# Shaping a nanobody against a bacterial cold-shock domain

The starting design was a 124-residue nanobody that lay across the β-sheet of its target, a bacterial cold-shock domain (CSD)-containing protein, using all three CDRs and part of its framework. All structures and binding effects described here came from computation, and none should be taken as an experimental result.

Target sequence: MKGKIKRLIRERGFGFITAEDDKEVFFHRSALAEEDFDALEEGTSVEFNLEEGPKGSRAVSVRVDS

Starting nanobody: QVQLQESGGGLVQAGGSLRLSCAASGRTFSRYDMGWFRQAPGKEREFVATVDPSGVLIVYADFVKGRFTLSRDNAKNMVYLQMNSLKPEDTAVYYCGAINVSPDDPDDPPGIYWGQGTQVTVSS

Co-folded model of the target and the binder:
């Protein structure tokens, strides 16, 4: 899936992605594949997988879309 | 697991105020970042505000600026959203969320526990 980083809560290590279907998806810094969370910026285009779990959906394997 | 119950929603005229409350039970409330989110009819759920466990780091969505105030009371396991100067566009179901940011517990991975929502309707 593709999306853009909408919000980063840097000091807490999480953020939100607006996916192509306009859905807002939670991600934690541990979901980053190769990127440094502290170097990410709001508005950055990303690719990710959607993981379903007991708490609903979250983004995993998040990577910058080059 | 965390259970969240919102309250304080209702019908209010434009320019009015409401105070939303979120009562948390189950796991230790004081470990979570807490937030409010909203979903208007036909729209995606969107971020409104979050606060860290200490109550010091508070982040608001751009559309809130100056109208809403988020706070938490860790002694009572409560989170509050004071909403002032309400507009018809604020009409939505408001959800409380408990955000786990620690990857250390395999039984509680990073993610959001959601409440059931409380309806806020702002009439013109």

Numbering runs sequentially along each chain and follows no antibody scheme.

At the centre of the site were the target's F14, F16 and F26, covered by binder residues including F37 and F47 of the framework and I99, V101 and I112 of CDR3. On one side, target R12 formed a salt bridge with D33 of CDR1 and rested against CDR2. On the other, CDR3 reached target H28, K55 and R58. Each trial added mutations to the best design so far, called the parent sequence.

## Trial 1: P103T+Y113W

P103T+Y113W, both in CDR3, was predicted to bind better than the starting design. Proline had rested on target H28, whereas threonine only brushed H28 and S30. Tryptophan kept the tyrosine's contact with target K55 and extended to P54, and binder E44 gained a salt bridge to target K23. The larger ring may have covered the target loop more fully, although neither mutation was tested alone. Both were carried forward.

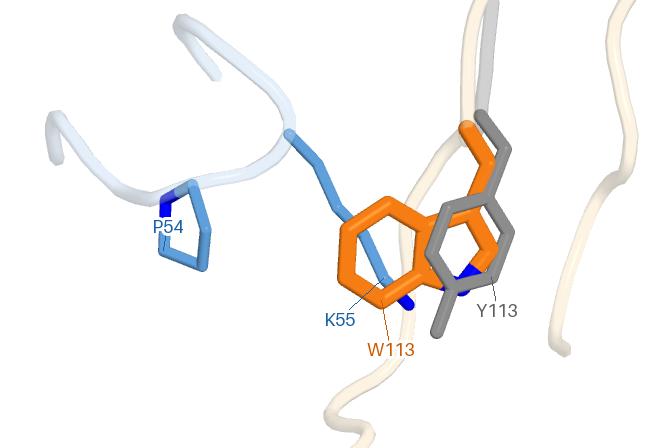
Y113W beside target P54 and K55, with the old side chain in gray, the new one in orange and target residues in blue. In every panel, a dashed line is a polar contact in that particular model; the text follows the consensus of the predictions, so the two can differ.

## Trial 2: D52S+V101G

With D52S+V101G, predicted binding was weaker. In CDR2, serine kept little of the aspartate's contact with target R12. In CDR3, glycine preserved the backbone hydrogen bond to target H28 but lost the valine's packing against F14 and H28. Either a missing negative charge beside arginine or reduced cover over the rings could explain the loss. The parent sequence stayed as it was.

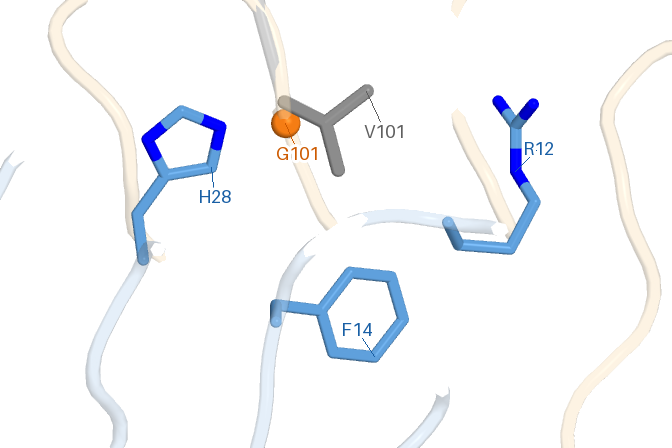
V101G with target R12, F14 and H28.

## Trial 3: D33N+V59H+I99P

D33N+V59H+I99P gave a large predicted loss and was discarded. In the parent sequence, D33 had paired with target R12, V59 in CDR2 had touched target I9, and I99 had covered target F14 and F26. The mutant could not be placed reliably, so its contacts were unknown. Neutralizing the aspartate, crowding position 59 and constraining CDR3 with proline were all possible causes.

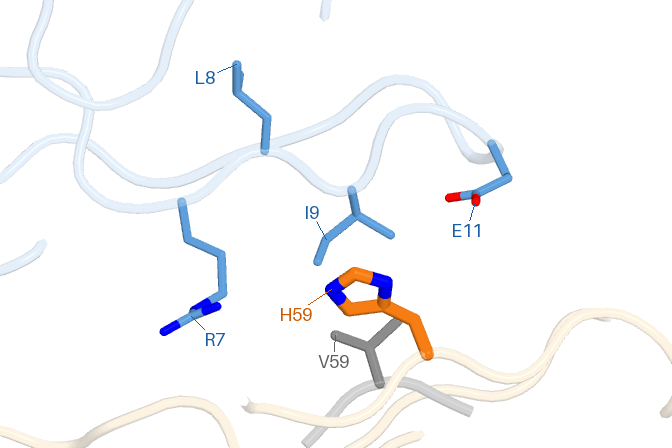
V59H with target R7, L8, I9 and E11.

## Trial 4: P53S+N100D+D108F

P53S+N100D+D108F left predicted binding about the same. Serine loosened CDR2's contact with target R12. In CDR3, position 108 gave up its salt bridge to target K55 and laid its new ring against P54, while position 100, previously marginal, formed its own bridge to K55. Binder P110 also lost its backbone hydrogen bond to target R58. Gains and losses may have cancelled, and the mutations were not kept.

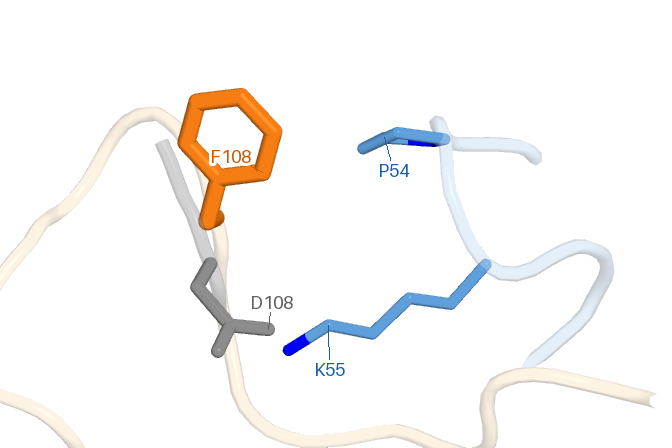
D108F with target P54 and K55.

## Trial 5: N100Y+G111M

Predicted binding was essentially unchanged by N100Y+G111M. Both original CDR3 residues had only grazed target F26 and K55. Tyrosine remained peripheral, while methionine lay along the target from K55 to R58. Framework contacts shifted too, with binder F47 losing its backbone hydrogen bond to target E24. The added packing brought no net benefit, and the parent sequence was retained.

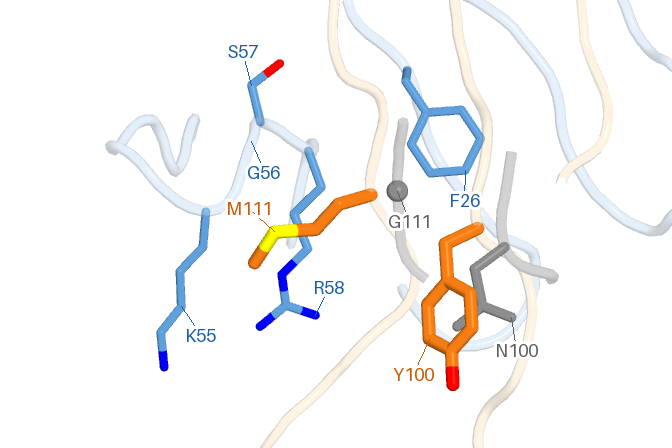
G111M and N100Y with target F26 and K55 through R58.

## Trial 6: L57V+V59N

The CDR2 pair L57V+V59N produced a predicted gain. Valine, though shorter than leucine, still met target E11 and R12. Asparagine maintained the contact with target I9 and added a hydrogen bond to R7, as binder D62 lost its salt bridge to that arginine. Binder T50 also gained contact with target F14, while I112 lost target F16. A small polar group plausibly suited this charged edge of the site. Both mutations entered the parent sequence.

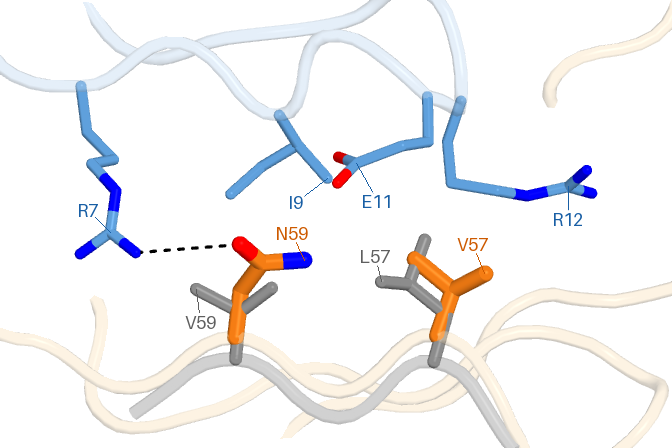
L57V and V59N with target R7, I9, E11 and R12.

## Trial 7: D52L+P110A+I112N

D52L+P110A+I112N was predicted to bind far worse and was dropped. Binder D52 had lain against target R12, P110 had touched target H28 and made a backbone hydrogen bond to R58, and I112 had covered target F26. No dependable arrangement emerged for the mutant. Lost charge, a looser CDR3 or a polar amide facing phenylalanine might each have contributed.

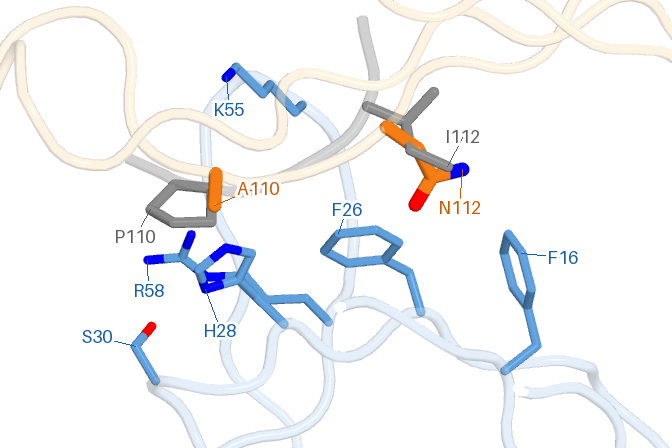
P110A and I112N with target F16, F26, H28, S30, K55 and R58.

## Trial 8: V101T+D108N+I112M

V101T+D108N+I112M, all in CDR3, was predicted to stabilize the complex. Threonine, branched like valine, retained the contact with target F14 and the backbone hydrogen bond to H28. Asparagine surrendered the salt bridge to target K55. Where isoleucine had touched only target F26, methionine reached F16 as well, and the residue formed hydrogen bonds with target S57, including a backbone-to-backbone link.

A flexible, unbranched side chain may have fitted over the rings while letting the main chain approach, though its share of the gain was not isolated. All three mutations were carried forward.

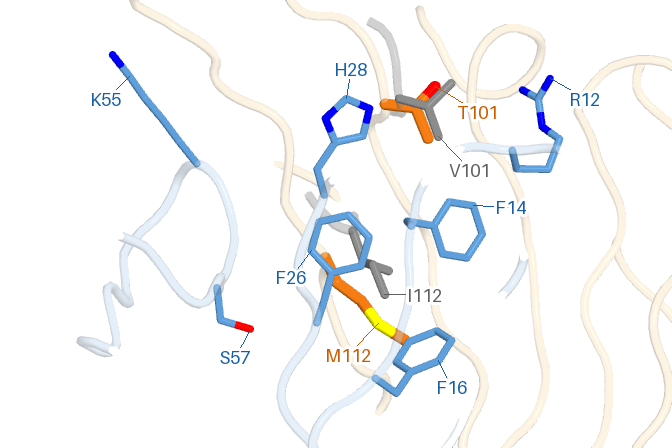
I112M and V101T with target residues including F14, F16, F26, H28 and S57.

## Trial 9: D52T+T103F+M112L

For D52T+T103F+M112L, predicted binding was much weaker, so the parent sequence stood. The mutations removed the acid beside target R12, put a bulky ring where threonine had skimmed target H28 and S30, and introduced a branched side chain over target F16 and F26. The modelled complex was too uncertain to show which change mattered.

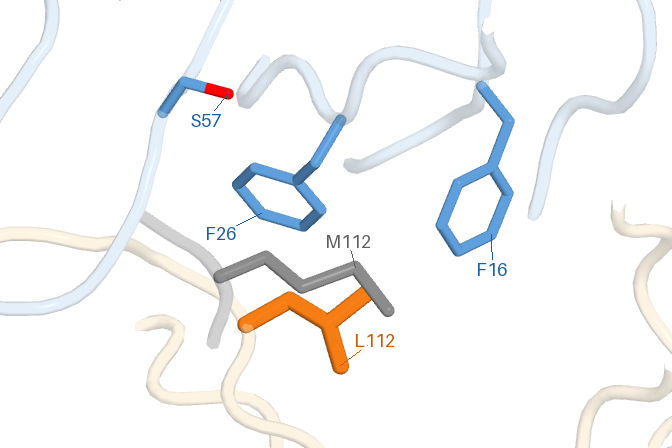
M112L with target F16, F26 and S57.

## Trial 10: D107G+G111A+M112E

D107G+G111A+M112E led to a predicted loss. Glycine 107 kept the backbone hydrogen bond to target K55, and alanine 111 made closer contact with target G56 and R58. Glutamate 112 still touched target F26 but lost F16 and part of the hydrogen bonding to S57. Placing a carboxylate on an aromatic surface was a likely cost, since it must shed water without gaining a charged partner. Nothing was kept.

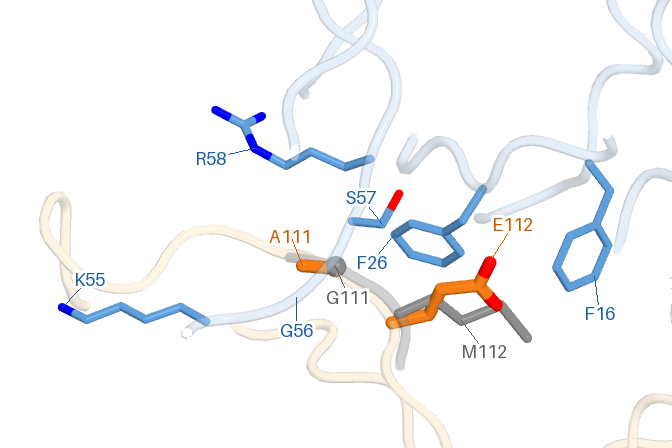
M112E and G111A with target F16, F26 and K55 through R58.

## Trial 11: D33L+T101L

D33L+T101L was predicted to destabilize the complex substantially and was set aside. Both leucines contacted target R12 and F14, and leucine 101 also reached F26. However, the salt bridge to target R12 and the backbone hydrogen bond to H28 disappeared, and CDR2 lost contacts with target E11 and R12. Extra hydrophobic bulk apparently could not replace these polar interactions.

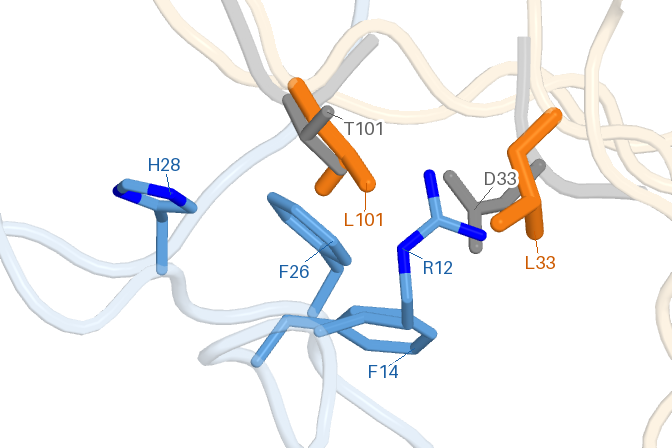
T101L and D33L with target R12, F14, F26 and H28.

## Trial 12: P109E+M112E+W113Y

P109E+M112E+W113Y brought a large predicted loss. Glutamate 109 turned the proline's contact with target R58 into a salt bridge, but sat near the like charge of target E51. Glutamate 112 lost target F16 and the hydrogen bonds to S57. Tyrosine 113 bonded to the backbone of target K55, where tryptophan had bonded to that of P54. The new ion pair seemingly could not offset the other changes, and the parent sequence remained.

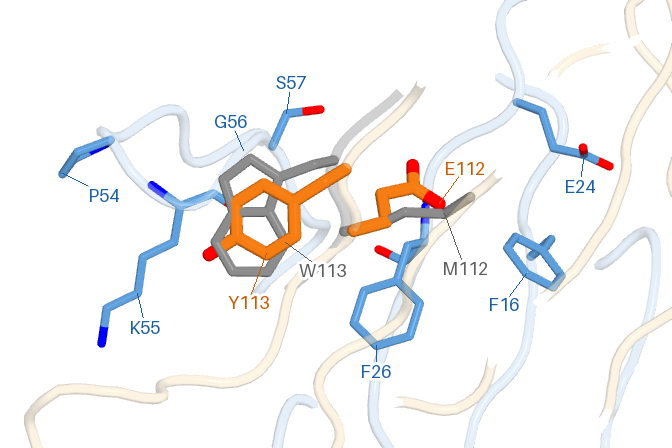
M112E and W113Y with target F16, E24, F26 and P54 through S57.

## Trial 13: N59V+G111K+W113Y

With N59V+G111K+W113Y, the nanobody was predicted to bind much worse, and the set was rejected. Valine still touched target I9, lysine met target G56, and tyrosine again moved the hydrogen bond from target P54 to K55. Nearby, binder D107, P110 and M112 lost backbone hydrogen bonds to target K55, R58 and S57, respectively. This suggested a poorly seated CDR3, perhaps partly because lysine faced an already positive surface.

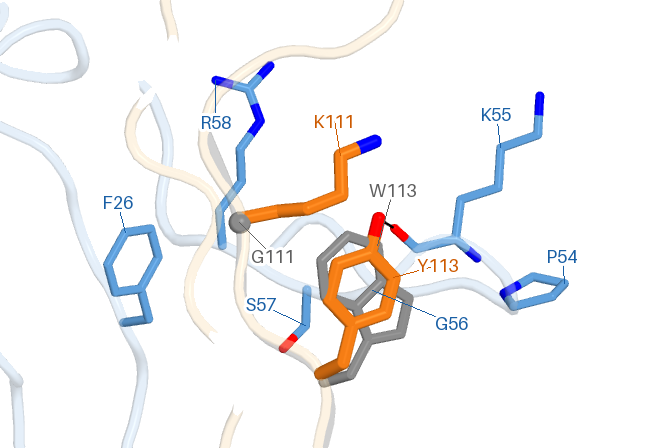
W113Y and G111K with target F26 and P54 through R58.

## Trial 14: M112I+W113Y

M112I+W113Y, which restored two starting residues, made predicted binding far weaker. Isoleucine touched target F16 and F26 as methionine had, but the hydrogen bonds to S57 were gone. Tyrosine retained only the contact with target K55. Covering the aromatic rings therefore seemed insufficient without a close fit to the neighbouring target backbone. Neither reversion was adopted.

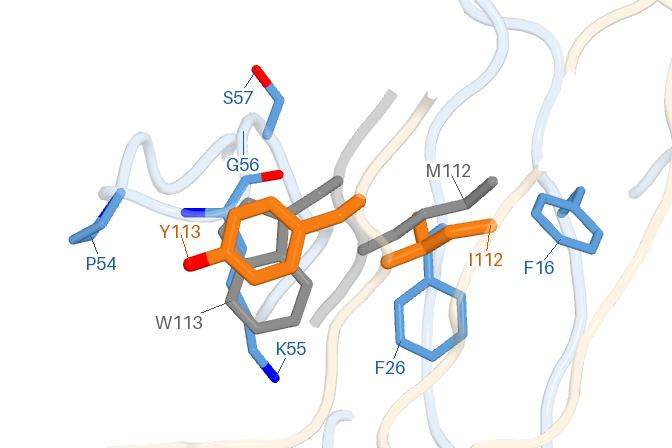
M112I and W113Y with target F16, F26 and P54 through S57.

## Trial 15: T50Q+P53F+W113Y

T50Q+P53F+W113Y resulted in a large predicted loss and was not retained. In CDR2, two marginal positions gained contact, glutamine with target F14 and phenylalanine with target R12. Tyrosine stayed against target K55 and G56, with its hydrogen bond going to K55 in place of P54. These contacts did not explain so large a drop. The recurrence of W113Y in losing designs pointed toward tryptophan's importance, but the CDR2 mutations could also have been responsible.

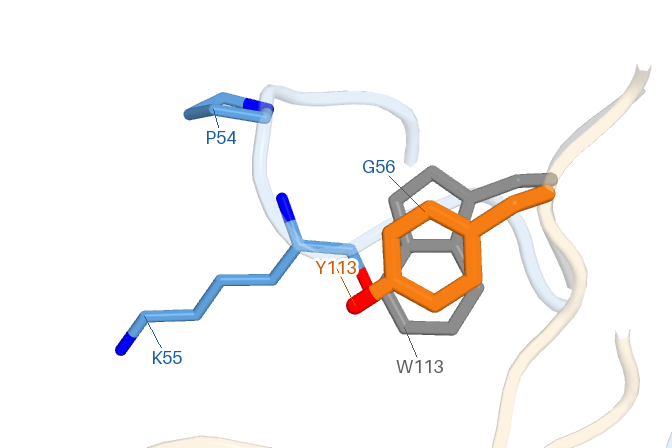
W113Y with target P54, K55 and G56.

## Trial 16: G111E+M112E

G111E+M112E was predicted to destabilize the complex severely. Glutamate 111 made only glancing contact with target F26 and R58 and formed no salt bridge. Glutamate 112 lost target F16 and the hydrogen bonds to S57, and framework contacts with target T18 and E24 also went. Adjacent acids probably suited this aromatic patch poorly, despite the basic residues nearby. The parent sequence was left unchanged.

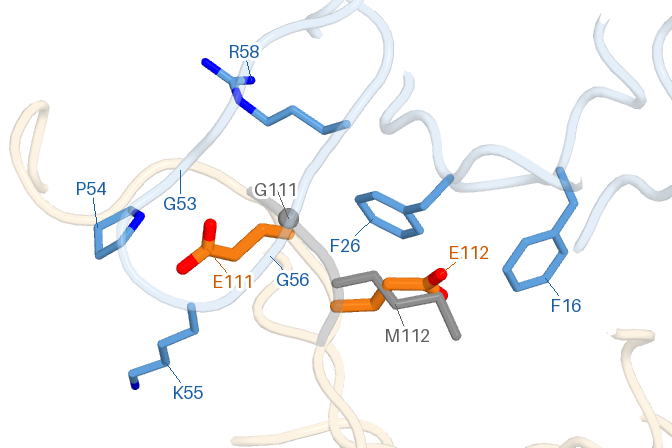
M112E and G111E with target F16, F26, G53 through G56, and R58.

## The final design and what the target favored

The best design came from trial 8 and carried L57V+V59N+V101T+P103T+D108N+I112M+Y113W. It was predicted to bind far better than the start, with a confidently modelled interface.

Final sequence: QVQLQESGGGLVQAGGSLRLSCAASGRTFSRYDMGWFRQAPGKEREFVATVDPSGVVINYADFVKGRFTLSRDNAKNMVYLQMNSLKPEDTAVYYCGAINTSTDDPDNPPGMWWGQGTQVTVSS

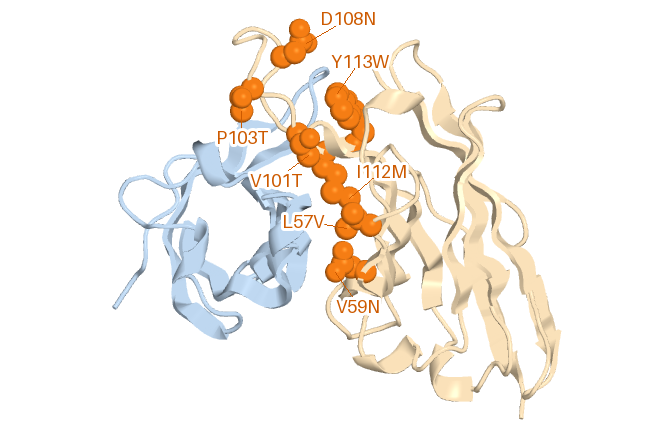
The whole final complex, with the target in pale blue, the binder in pale orange and side chains that differ from the start as orange spheres.

Because mutations always came in groups, preferences at single positions remained inferences. The predictions favored hydrophobic cover over target F14, F16 and F26, supplied by binder F37, F47, I99, P110 and M112. They also favored a CDR3 hydrogen-bonded along the target from P54 to R58, with flexible methionine at 112 and the broad ring of tryptophan at 113.

Around that core, the preferred binders kept aspartates at 33 and 52 beside target R12, and a small branched residue at 101 that touched target F14 while its backbone bonded to H28. Compact valine and asparagine at 57 and 59 suited the edge near target I9 and E11. A salt bridge from position 108 appeared dispensable, and position 111 tolerated methionine with no evident advantage over glycine.

The predictions disfavored designs that removed the acids beside target R12, put charge at binder 111 or 112, or returned 113 to tyrosine. Added packing tended not to pay when it came at the expense of the R12 salt bridge or the backbone hydrogen bonds that held CDR3 against the target.